# What the target protein ApaG asks of a nanobody

The target is ApaG, a Co2+/Mg2+ efflux protein from Flavobacteriales, and the binder is a nanobody; residues are numbered sequentially along each chain as shown.

Target sequence: MTTALNSGIIISVDSRYEEKFSNPIAKLYLFSYGIRIENKNEGAIQLISRYWKITDSNTHEREVKGEGVIGEKPIIKPGESYTYRSSCDFTTDMGKMSGYYVMKNLESGLNFNVEIPEFSLIVPYKLN

Starting nanobody: EVQLVESGGGLVQTGDSLRLSCAASGSSFTLIIVAWFRQAPGKQRELVARVVLFDDPKYADFAKVRFTISRDTAKQTVYLQMSSLRPEDTAVYYCAVEFMEYDYWGQGTQVTVSS

Backbone model:
């Protein structure tokens, strides 16, 4: 689990290899990752958009920009958390992800970026 | 690259049941992250149900008892079984999937529930 604090927002990330959705013979390695976003600010915030940089161990990189997360733009009240789980697939047995969310402070109406800490996605047998 | 086509909507009466289908095409991937959303006239789009991996489905409060999301990965199809329909369920229902970190949306299917 990887955790970072930025602009009064705590981002925690956990990841796992999803063996049941993977097929190594076909070079399909699927991972899931859970994100917890905790608002330590005094005002409510809204998640507006996401940016991901995704790097495969064979050096292929891709970038994704999208509105919200998993179809939603959650409002997170002061002291509350929002969690979601998503997935990422690779053609190799390890890679990494990093990025940021664009958040909106609902009191000021101003947007700000919250960095998502880089995390690795590695099949368990590579760790042992 | 992913195309989603909803079907099964229509005009029904209060208390009826309806099954929505969403056919996915354009890739031979597994439906890992799937959801249904709805949007009534003049309102914001809202989550109805979502499934991620083999986790238990997440439902909006209005859907918990009356609606069931399911999927058939062999047919590349997502379903929403709706029962005990009410006039406030009238909306355009959208299928959504997340693949390669992108969200893909269908064009929607209209469900109209008369009293």
């Amino acid at each position: 689990m990887t955790t970072a604090l930025n602009s009064g927002i705590i981002i925690s990330v956990d990841s796992r290899y999803e063996e049941k959705f993977s097929n190594p013979i076909a070079k399909l390695y699927l991972f899931s990752y859970g994100i917890r976003i905790e608002n330590k600010n005094e005002g409510a915030i809204q998640l507006i958009s996401r940016y991901w940089k995704i790097t495969d161990s064979n050096t292929h990189e891709r970038e994704v920009k999208g509105e919200g997360v998993i179809g939603e733009k959650p409002i997170i009240k002061p002291g509350e958390s929002y969690t979601y789980r998503s997935s990422c697939d690779f053609t190799t047995d390890m890679g990494k992800m990093s990025g940021y969310y664009v958040m909106k402070n609902l009191e000021s109406g101003l947007n700000f970026n919250v960095e998502i800490p880089e995390f690795s996605l590695i099949v368990p047998y590579k760790l042992n | 690259e992913v195309q989603l086509v909803e079907s099964g909507g229509g005009l029904v009466q209060t208390g009826d049941s309806l099954r929505l289908s969403c056919a996915a095409s354009g890739s031979s991937f597994t439906l890992i992250i799937v959801a249904w959303f709805r949007q009534a006239p003049g309102k914001q789009r809202e989550l109805v149900a979502r499934v991620v991996l083999f986790d238990d489905p997440k439902y909006a409060d209005f859907a918990k008892v009356r609606f069931t999301i399911s999927r058939d990965t062999a047919k590349q199809t997502v379903y929403l079984q709706m029962s005990s329909l009410r006039p406030e369920d009238t909306a355009v229902y959208y299928c959504a999937v997340e693949f390669m970190e992108y969200d893909y949306w269908g064009q929607g299917t209209q469900v109209t529930v008369s009293s």

The structures and the binding outcomes described here are all computed, and however plausible they look, none has been measured.

## F54L

The first candidate changed one residue of the starting design, which served as the first reference. F54 sits in CDR2, where its ring lay against the target's K20 and F21. The mutation swapped that aromatic ring for a smaller, branched aliphatic side chain.

The candidate came out ahead in the prediction and became the new reference. L54 kept its contact with the target's F21 but gave up the one with K20. A likely reason is that leucine is greasy enough to suit F21 while being less bulky than phenylalanine.

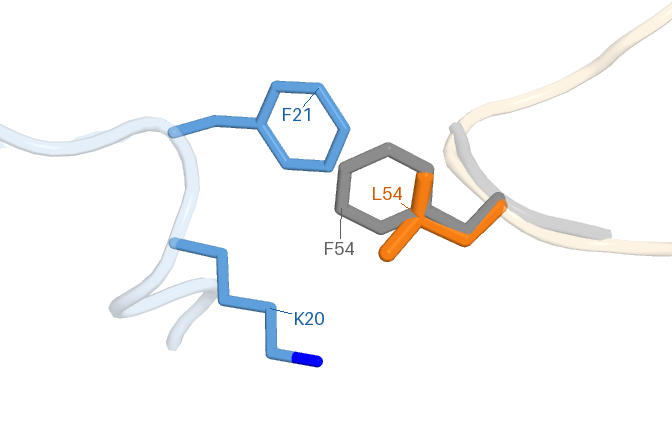
Close-up of F54L, with the old side chain in gray, the new one in orange and the target's K20 and F21 in blue. Here and below, any dashes link polar atoms that lie close in one sampled model; the text goes by what most predictions agree on, which may be fewer bonds.

## T30L/L53W

This candidate paired a CDR1 mutation with one in CDR2. T30 rested against the target's F21. L53 touched the same F21 and also E18. Both replacements were more hydrophobic, and the tryptophan was far larger.

Predicted binding was much weaker, so the F54L design remained the reference. The binder's W53 actually reached more of the target, covering E18, F21, L30, F31, S32 and S87. The new L30 made only slight contact with the target's F21 and L30, and the framework residue L47 lost its contact with E72. Perhaps the bulky tryptophan gained its surface at the expense of the fit elsewhere, but the two mutations can't be separated.

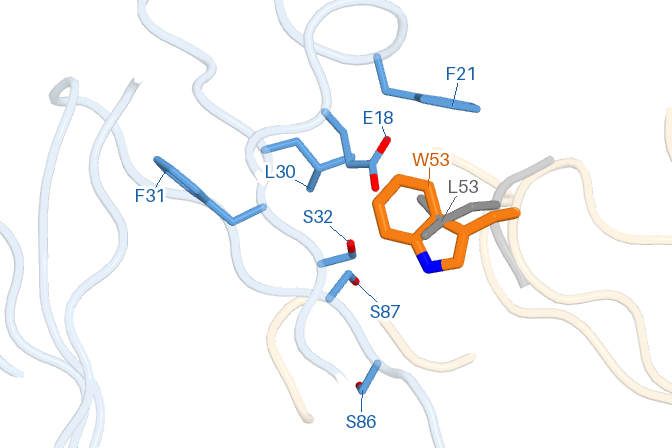
Close-up of L53W, with the target's E18, F21, L30, F31, S32, S86 and S87.

## Y102R

Y102 lies in CDR3. Its side chain hydrogen-bonded to the backbone of the target's E63 and lay against V64. Arginine replaced the aromatic ring with a long, positively charged chain.

The prediction put the candidate level with the reference, which was kept. R102 had only light contact with the target's R50, E63 and V64. On contacts alone a loss might have been expected, and nothing in the model clearly explains why there was none. The position may simply contribute little.

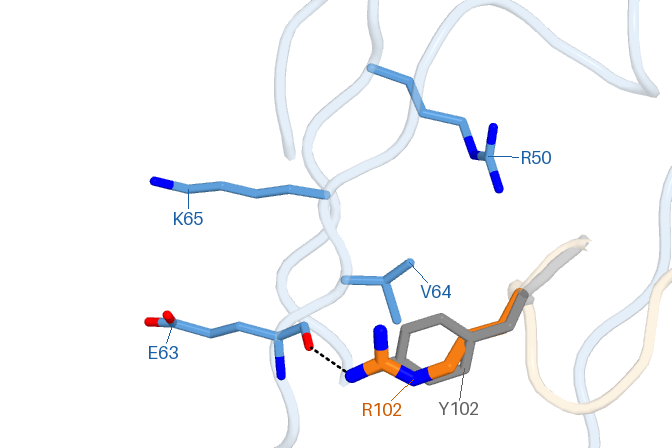
Close-up of Y102R, with the target's R50, E63, V64 and K65.

## R50N/M100E

In the reference, the binder's R50, in CDR2, formed a salt bridge with the target's E72, while its side chain also hydrogen-bonded to the backbone of I70 and packed against that residue. M100, in CDR3, used its own backbone to hydrogen-bond to the target's R62. One mutation removed a positive charge and the other added a negative one.

Predicted binding fell sharply, and the reference stayed in place. N50 merely grazed I70, and E100 ended up near D89, another acid. Both changes plausibly hurt through charge, one by losing the partner for E72 and the other by placing two negative charges together. Their shares of the damage are unknown.

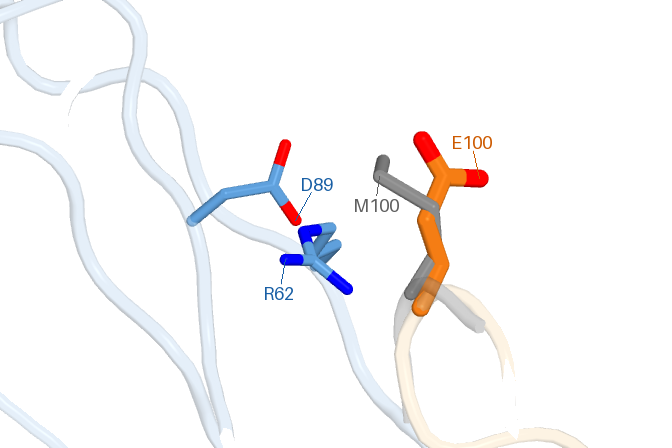
Close-up of M100E, with the target's R62 and D89.

## F29R/A35T

Both of these positions are in CDR1, and neither F29 nor A35 had a steady contact with the target. The mutations offered a long, positively charged side chain at 29 and a small polar one at 35.

This candidate came out ahead, and both mutations were carried forward. R29 formed a salt bridge with the target's D89 and packed against L28, while T35 lightly touched I70. There were losses too: the backbone hydrogen bond from M100 to R62, and the one from Y102's side chain to the backbone of E63. The attraction between R29 and D89 is the likeliest source of the gain, though A35T was never tested separately.

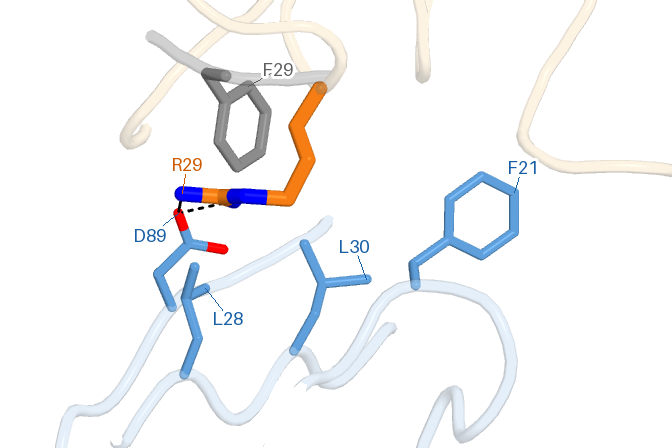
Close-up of F29R, with the target's F21, L28, L30 and D89.

## L53G

L53, in CDR2, still lay against the target's E18 and F21. Glycine removed the side chain altogether, making this a direct test of what the leucine was doing.

Predicted binding was weaker, and the reference was unchanged. G53 had only a trace of contact with F21. Neighbors shifted: I32 now met E18 and L54 met K20, but D103 lost its salt bridge with the target's R50, and E101 came close to the like-charged D89. The simplest inference is that the interface misses the hydrophobic side chain at 53.

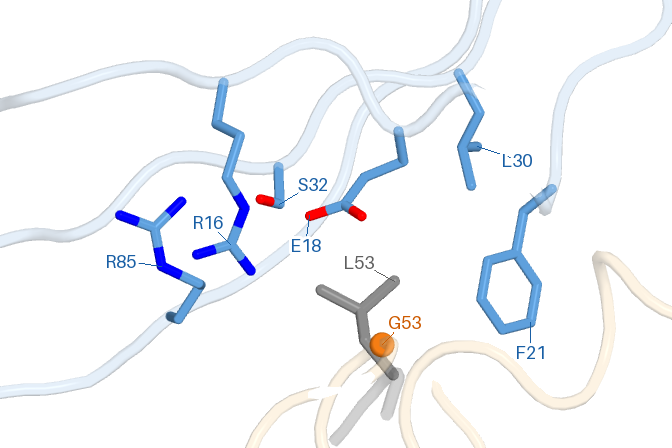
Close-up of L53G, with the target's R16, E18, F21, L30, S32 and R85.

## R50Y/D55S

The binder's R50 still held the target's E72 through a salt bridge and I70 through packing and a hydrogen bond. D55, also in CDR2, was only lightly in contact with the target's R16 and R85. This candidate replaced both charged residues with uncharged ones.

It fell far behind in the prediction, leaving the reference as it was. The model offered no reliable placement for either new side chain, so there are no new contacts to interpret. Losing the positive charge opposite E72 is a reasonable suspect, but D55S may have contributed.

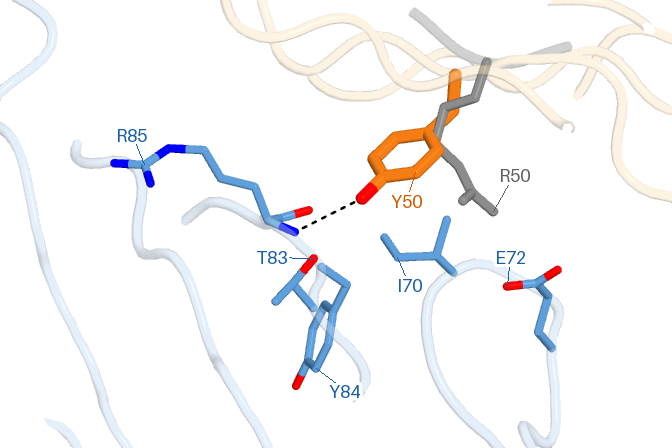
Close-up of R50Y, with the target's I70, E72, T83, Y84 and R85.

## L31V/E101L

L31, in CDR1, had no steady contact with the target. E101, in CDR3, had many: a salt bridge with R62, a side-chain hydrogen bond to the backbone of D89, packing against I54, V64 and C88, and a hydrogen bond from its own backbone to the target's R50.

The outcome was a near tie, so neither mutation was adopted. V31 still made no steady contact. L101 lost the salt bridge but kept the backbone hydrogen bond and packed against Y33, I54, V64 and C88. R29 also gained packing against L30 and D89. Leucine's hydrophobic contacts may have made up for the lost charge pairing.

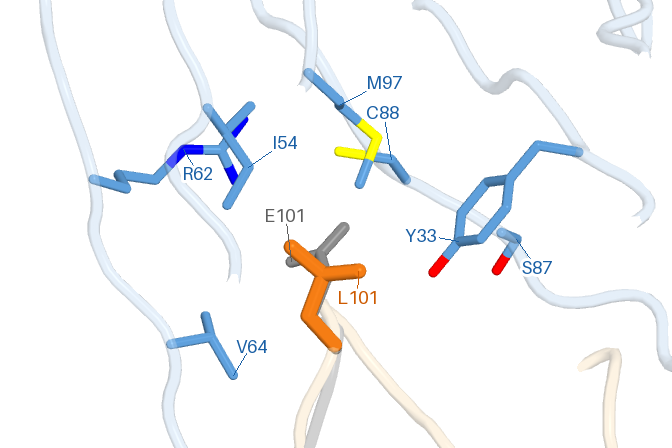
Close-up of E101L, with the target's Y33, I54, R62, V64, S87, C88 and M97.

## R29K/E101T

This candidate returned to E101, with the same contacts as before, and added a mutation at R29, which held the salt bridge to the target's D89 and packed on L28. Lysine kept the positive charge at 29; threonine put a short, uncharged side chain at 101.

Predicted binding was weaker, and the reference stood. K29 still packed on L28 and gained a side-chain hydrogen bond to the backbone of F21, but its salt bridge with D89 was gone. T101 kept the backbone hydrogen bond to the target's R50 and packed only on V64 and C88. Threonine has neither glutamate's charge nor leucine's greasy bulk, which may explain part of the drop; the lost salt bridge at 29 may explain the rest.

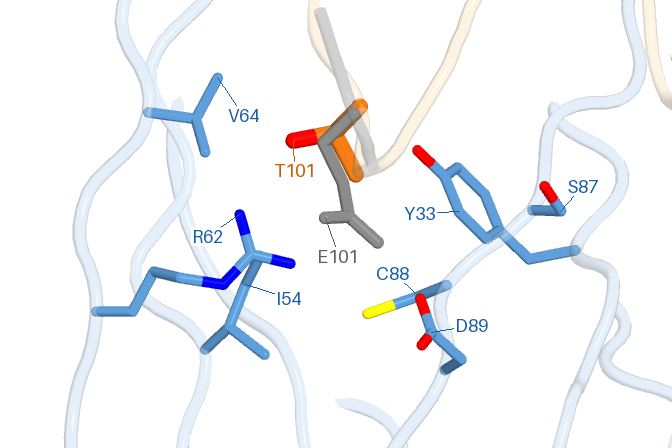
Close-up of E101T, with the target's Y33, I54, R62, V64, S87, C88 and D89.

## I33T/Y102W

I33, in CDR1, packed on the target's S86, and Y102, in CDR3, packed on V64. The first mutation made position 33 more polar, while the second exchanged one aromatic side chain for a larger one.

The prediction showed no real difference, and the reference was retained. T33 only skimmed I70 and S87, while W102 kept the contact with V64. Nearby, R29 gained a side-chain hydrogen bond to the backbone of F21, and M100 regained packing and a backbone hydrogen bond with R62. These gains may have balanced the weaker contact at 33.

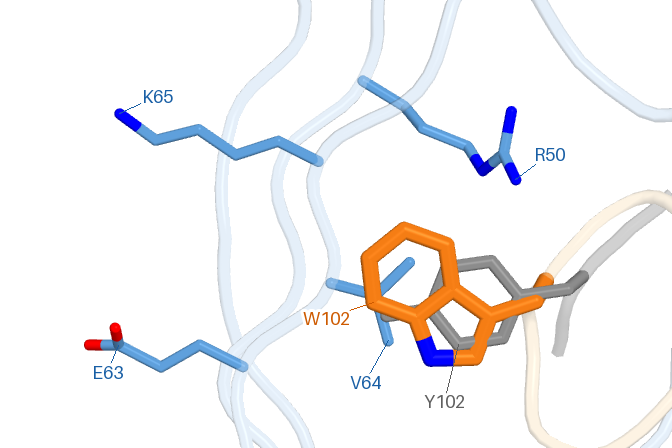
Close-up of Y102W, with the target's R50, E63, V64 and K65.

## I33D/R50L

Here I33, resting on the target's S86, became a negatively charged aspartate. The binder's R50, with its salt bridge to E72 and its contacts with I70, became a neutral, hydrophobic leucine.

The candidate came out far behind, and the reference did not move. Neither new side chain could be placed with confidence. Leucine cannot pair with the charge on E72, which may account for much of the loss, but the aspartate arrived with it and could also be to blame.

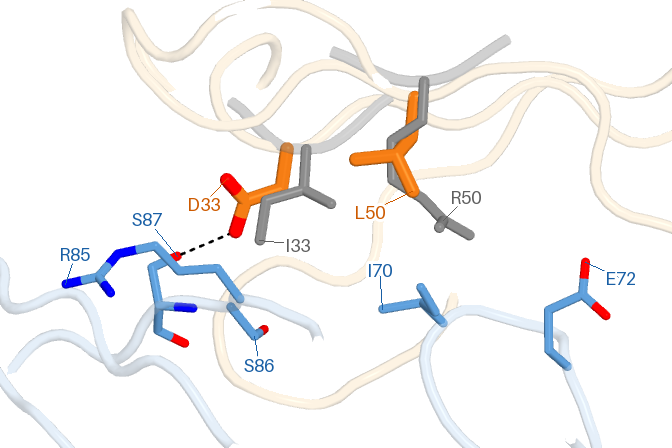
Close-up of I33D and R50L, with the target's I70, E72, R85, S86 and S87.

## L53W/D55W

Two tryptophans entered CDR2 together. L53 had been packing on the target's E18 and F21, and D55 had been in light contact with R16 and R85.

Predicted binding was again much weaker than that of the reference, which was kept. The model had no dependable position for either tryptophan. So much added bulk may be hard to fit here, and W55 also lacks the negative charge that could attract R16 and R85.

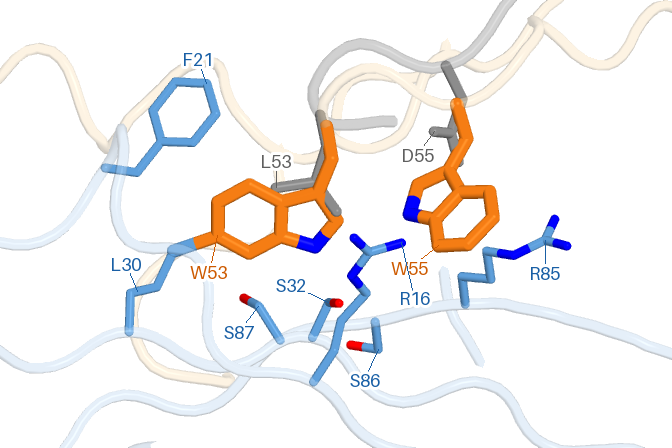
Close-up of L53W and D55W, with the target's R16, F21, L30, S32, R85, S86 and S87.

## R50F/D55L

This candidate changed the same CDR2 pair as R50Y/D55S, now with two hydrophobic replacements. At stake were the binder R50's salt bridge to E72 and contacts with I70, along with D55's light contact with R16 and R85.

It finished far behind in the prediction, and the reference held. Once more, the new side chains had no trustworthy placement. Phenylalanine, like the other replacements tried at 50, cannot supply a positive charge for E72. D55L remains a possible contributor.

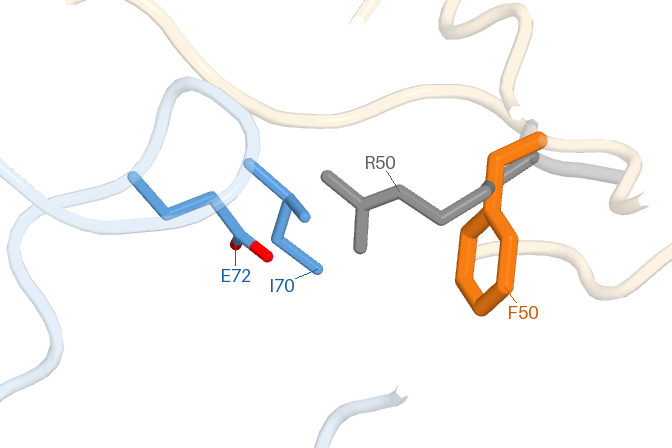
Close-up of R50F, with the variant laid onto the earlier design's pose and the target's I70 and E72 drawn.

## I33V/M100R

I33 packed on the target's S86, and valine trimmed it slightly. M100, in CDR3, packed on D89, and arginine gave it a positive charge.

Predicted binding was stronger, and this candidate became the new reference. V33 kept the contact with S86. R100 formed a salt bridge with D89 and a side-chain hydrogen bond to that residue's backbone; it also packed on R62 and hydrogen-bonded to it through its own backbone, despite the two like charges. E101 gained a hydrogen bond to Y33 and packing on W52 and M97. The attraction to D89 probably outweighed the repulsion from R62, although I33V can't be ruled out as a contributor.

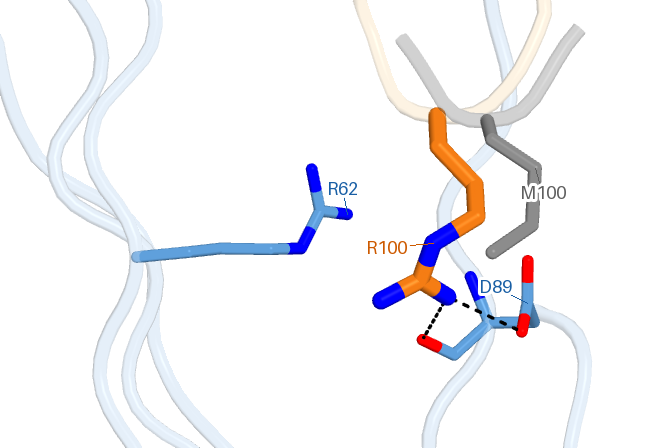
Close-up of M100R, with the target's R62 and D89.

## V33E/L54W

V33 packed on the target's S86, and L54 packed on F21. The mutations put a negative charge in CDR1 and a large aromatic side chain in CDR2.

This candidate fell far behind the reference, which was left unchanged. E33 hydrogen-bonded to S86 and packed on it and I70, while W54 spread over E18, F21, L30, S32 and S87. Yet I32 lost F21, the binder's R50 lost its hydrogen bond to the backbone of I70, and E101 lost Y33. The new contacts don't explain so large a drop; displaced neighbors may be part of it.

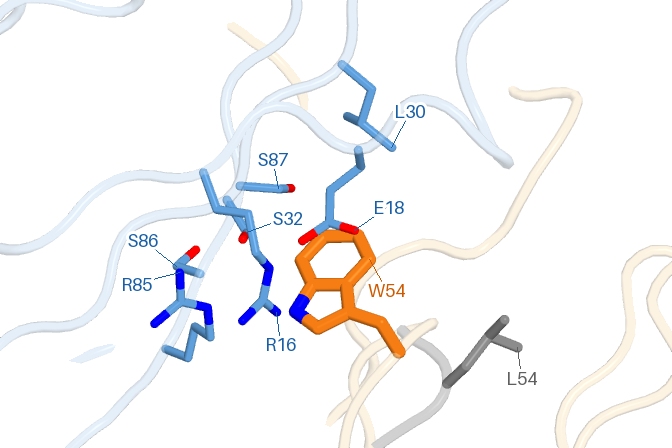
Close-up of L54W, with the target's R16, E18, L30, S32, R85, S86 and S87.

## The best design

The best design overall was the I33V/M100R candidate, which also carried F54L, F29R and A35T. Its predicted binding was far stronger than that of the starting nanobody.

Final nanobody: EVQLVESGGGLVQTGDSLRLSCAASGSSRTLIVVTWFRQAPGKQRELVARVVLLDDPKYADFAKVRFTISRDTAKQTVYLQMSSLRPEDTAVYYCAVEFREYDYWGQGTQVTVSS

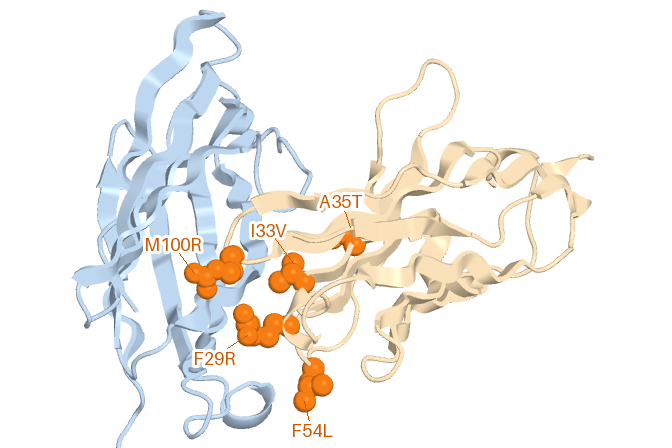
The whole final complex, with the target in pale blue, the binder in pale orange and the side chains that differ from the start shown as orange spheres.

## What this target wants from a binder

The predictions favor a binder that matches ApaG's charges around a modest hydrophobic patch. The clearest charge position is 50, where arginine faces the target's E72 and I70. Asparagine, tyrosine, leucine and phenylalanine all appeared there in candidates that fell far behind, though always with a second mutation. Arginines at 29 and 100 both reach D89, and each arrived in a pair that improved the prediction. Glutamate at 100 belonged to a losing pair, so acids near D89 are best avoided.

Against the target's F21, medium-sized aliphatic side chains look best. Leucine beat phenylalanine at 54 in a direct comparison, and leucine beat glycine at 53. Tryptophan at either position appeared only in candidates that did much worse, even when it touched more of the target. At 33, a small aliphatic residue is the safe choice: threonine was tolerated alongside Y102W, while both acids came in poor pairs.

Position 101 wants a side chain that fills its pocket of contacts. Glutamate and leucine seemed about equally good, and threonine looked worse, with doubt because each change had a partner. Position 102 is forgiving, since arginine alone and tryptophan in a pair made little difference. Aspartates at 55 and 103 pair with the target's R16 and R50 in the final model, and are sensible to keep, but 103 was never varied and 55 never on its own.

The broader lesson is that more contact did not reliably mean better predicted binding. Matched charge and a side chain of suitable size were the better guides.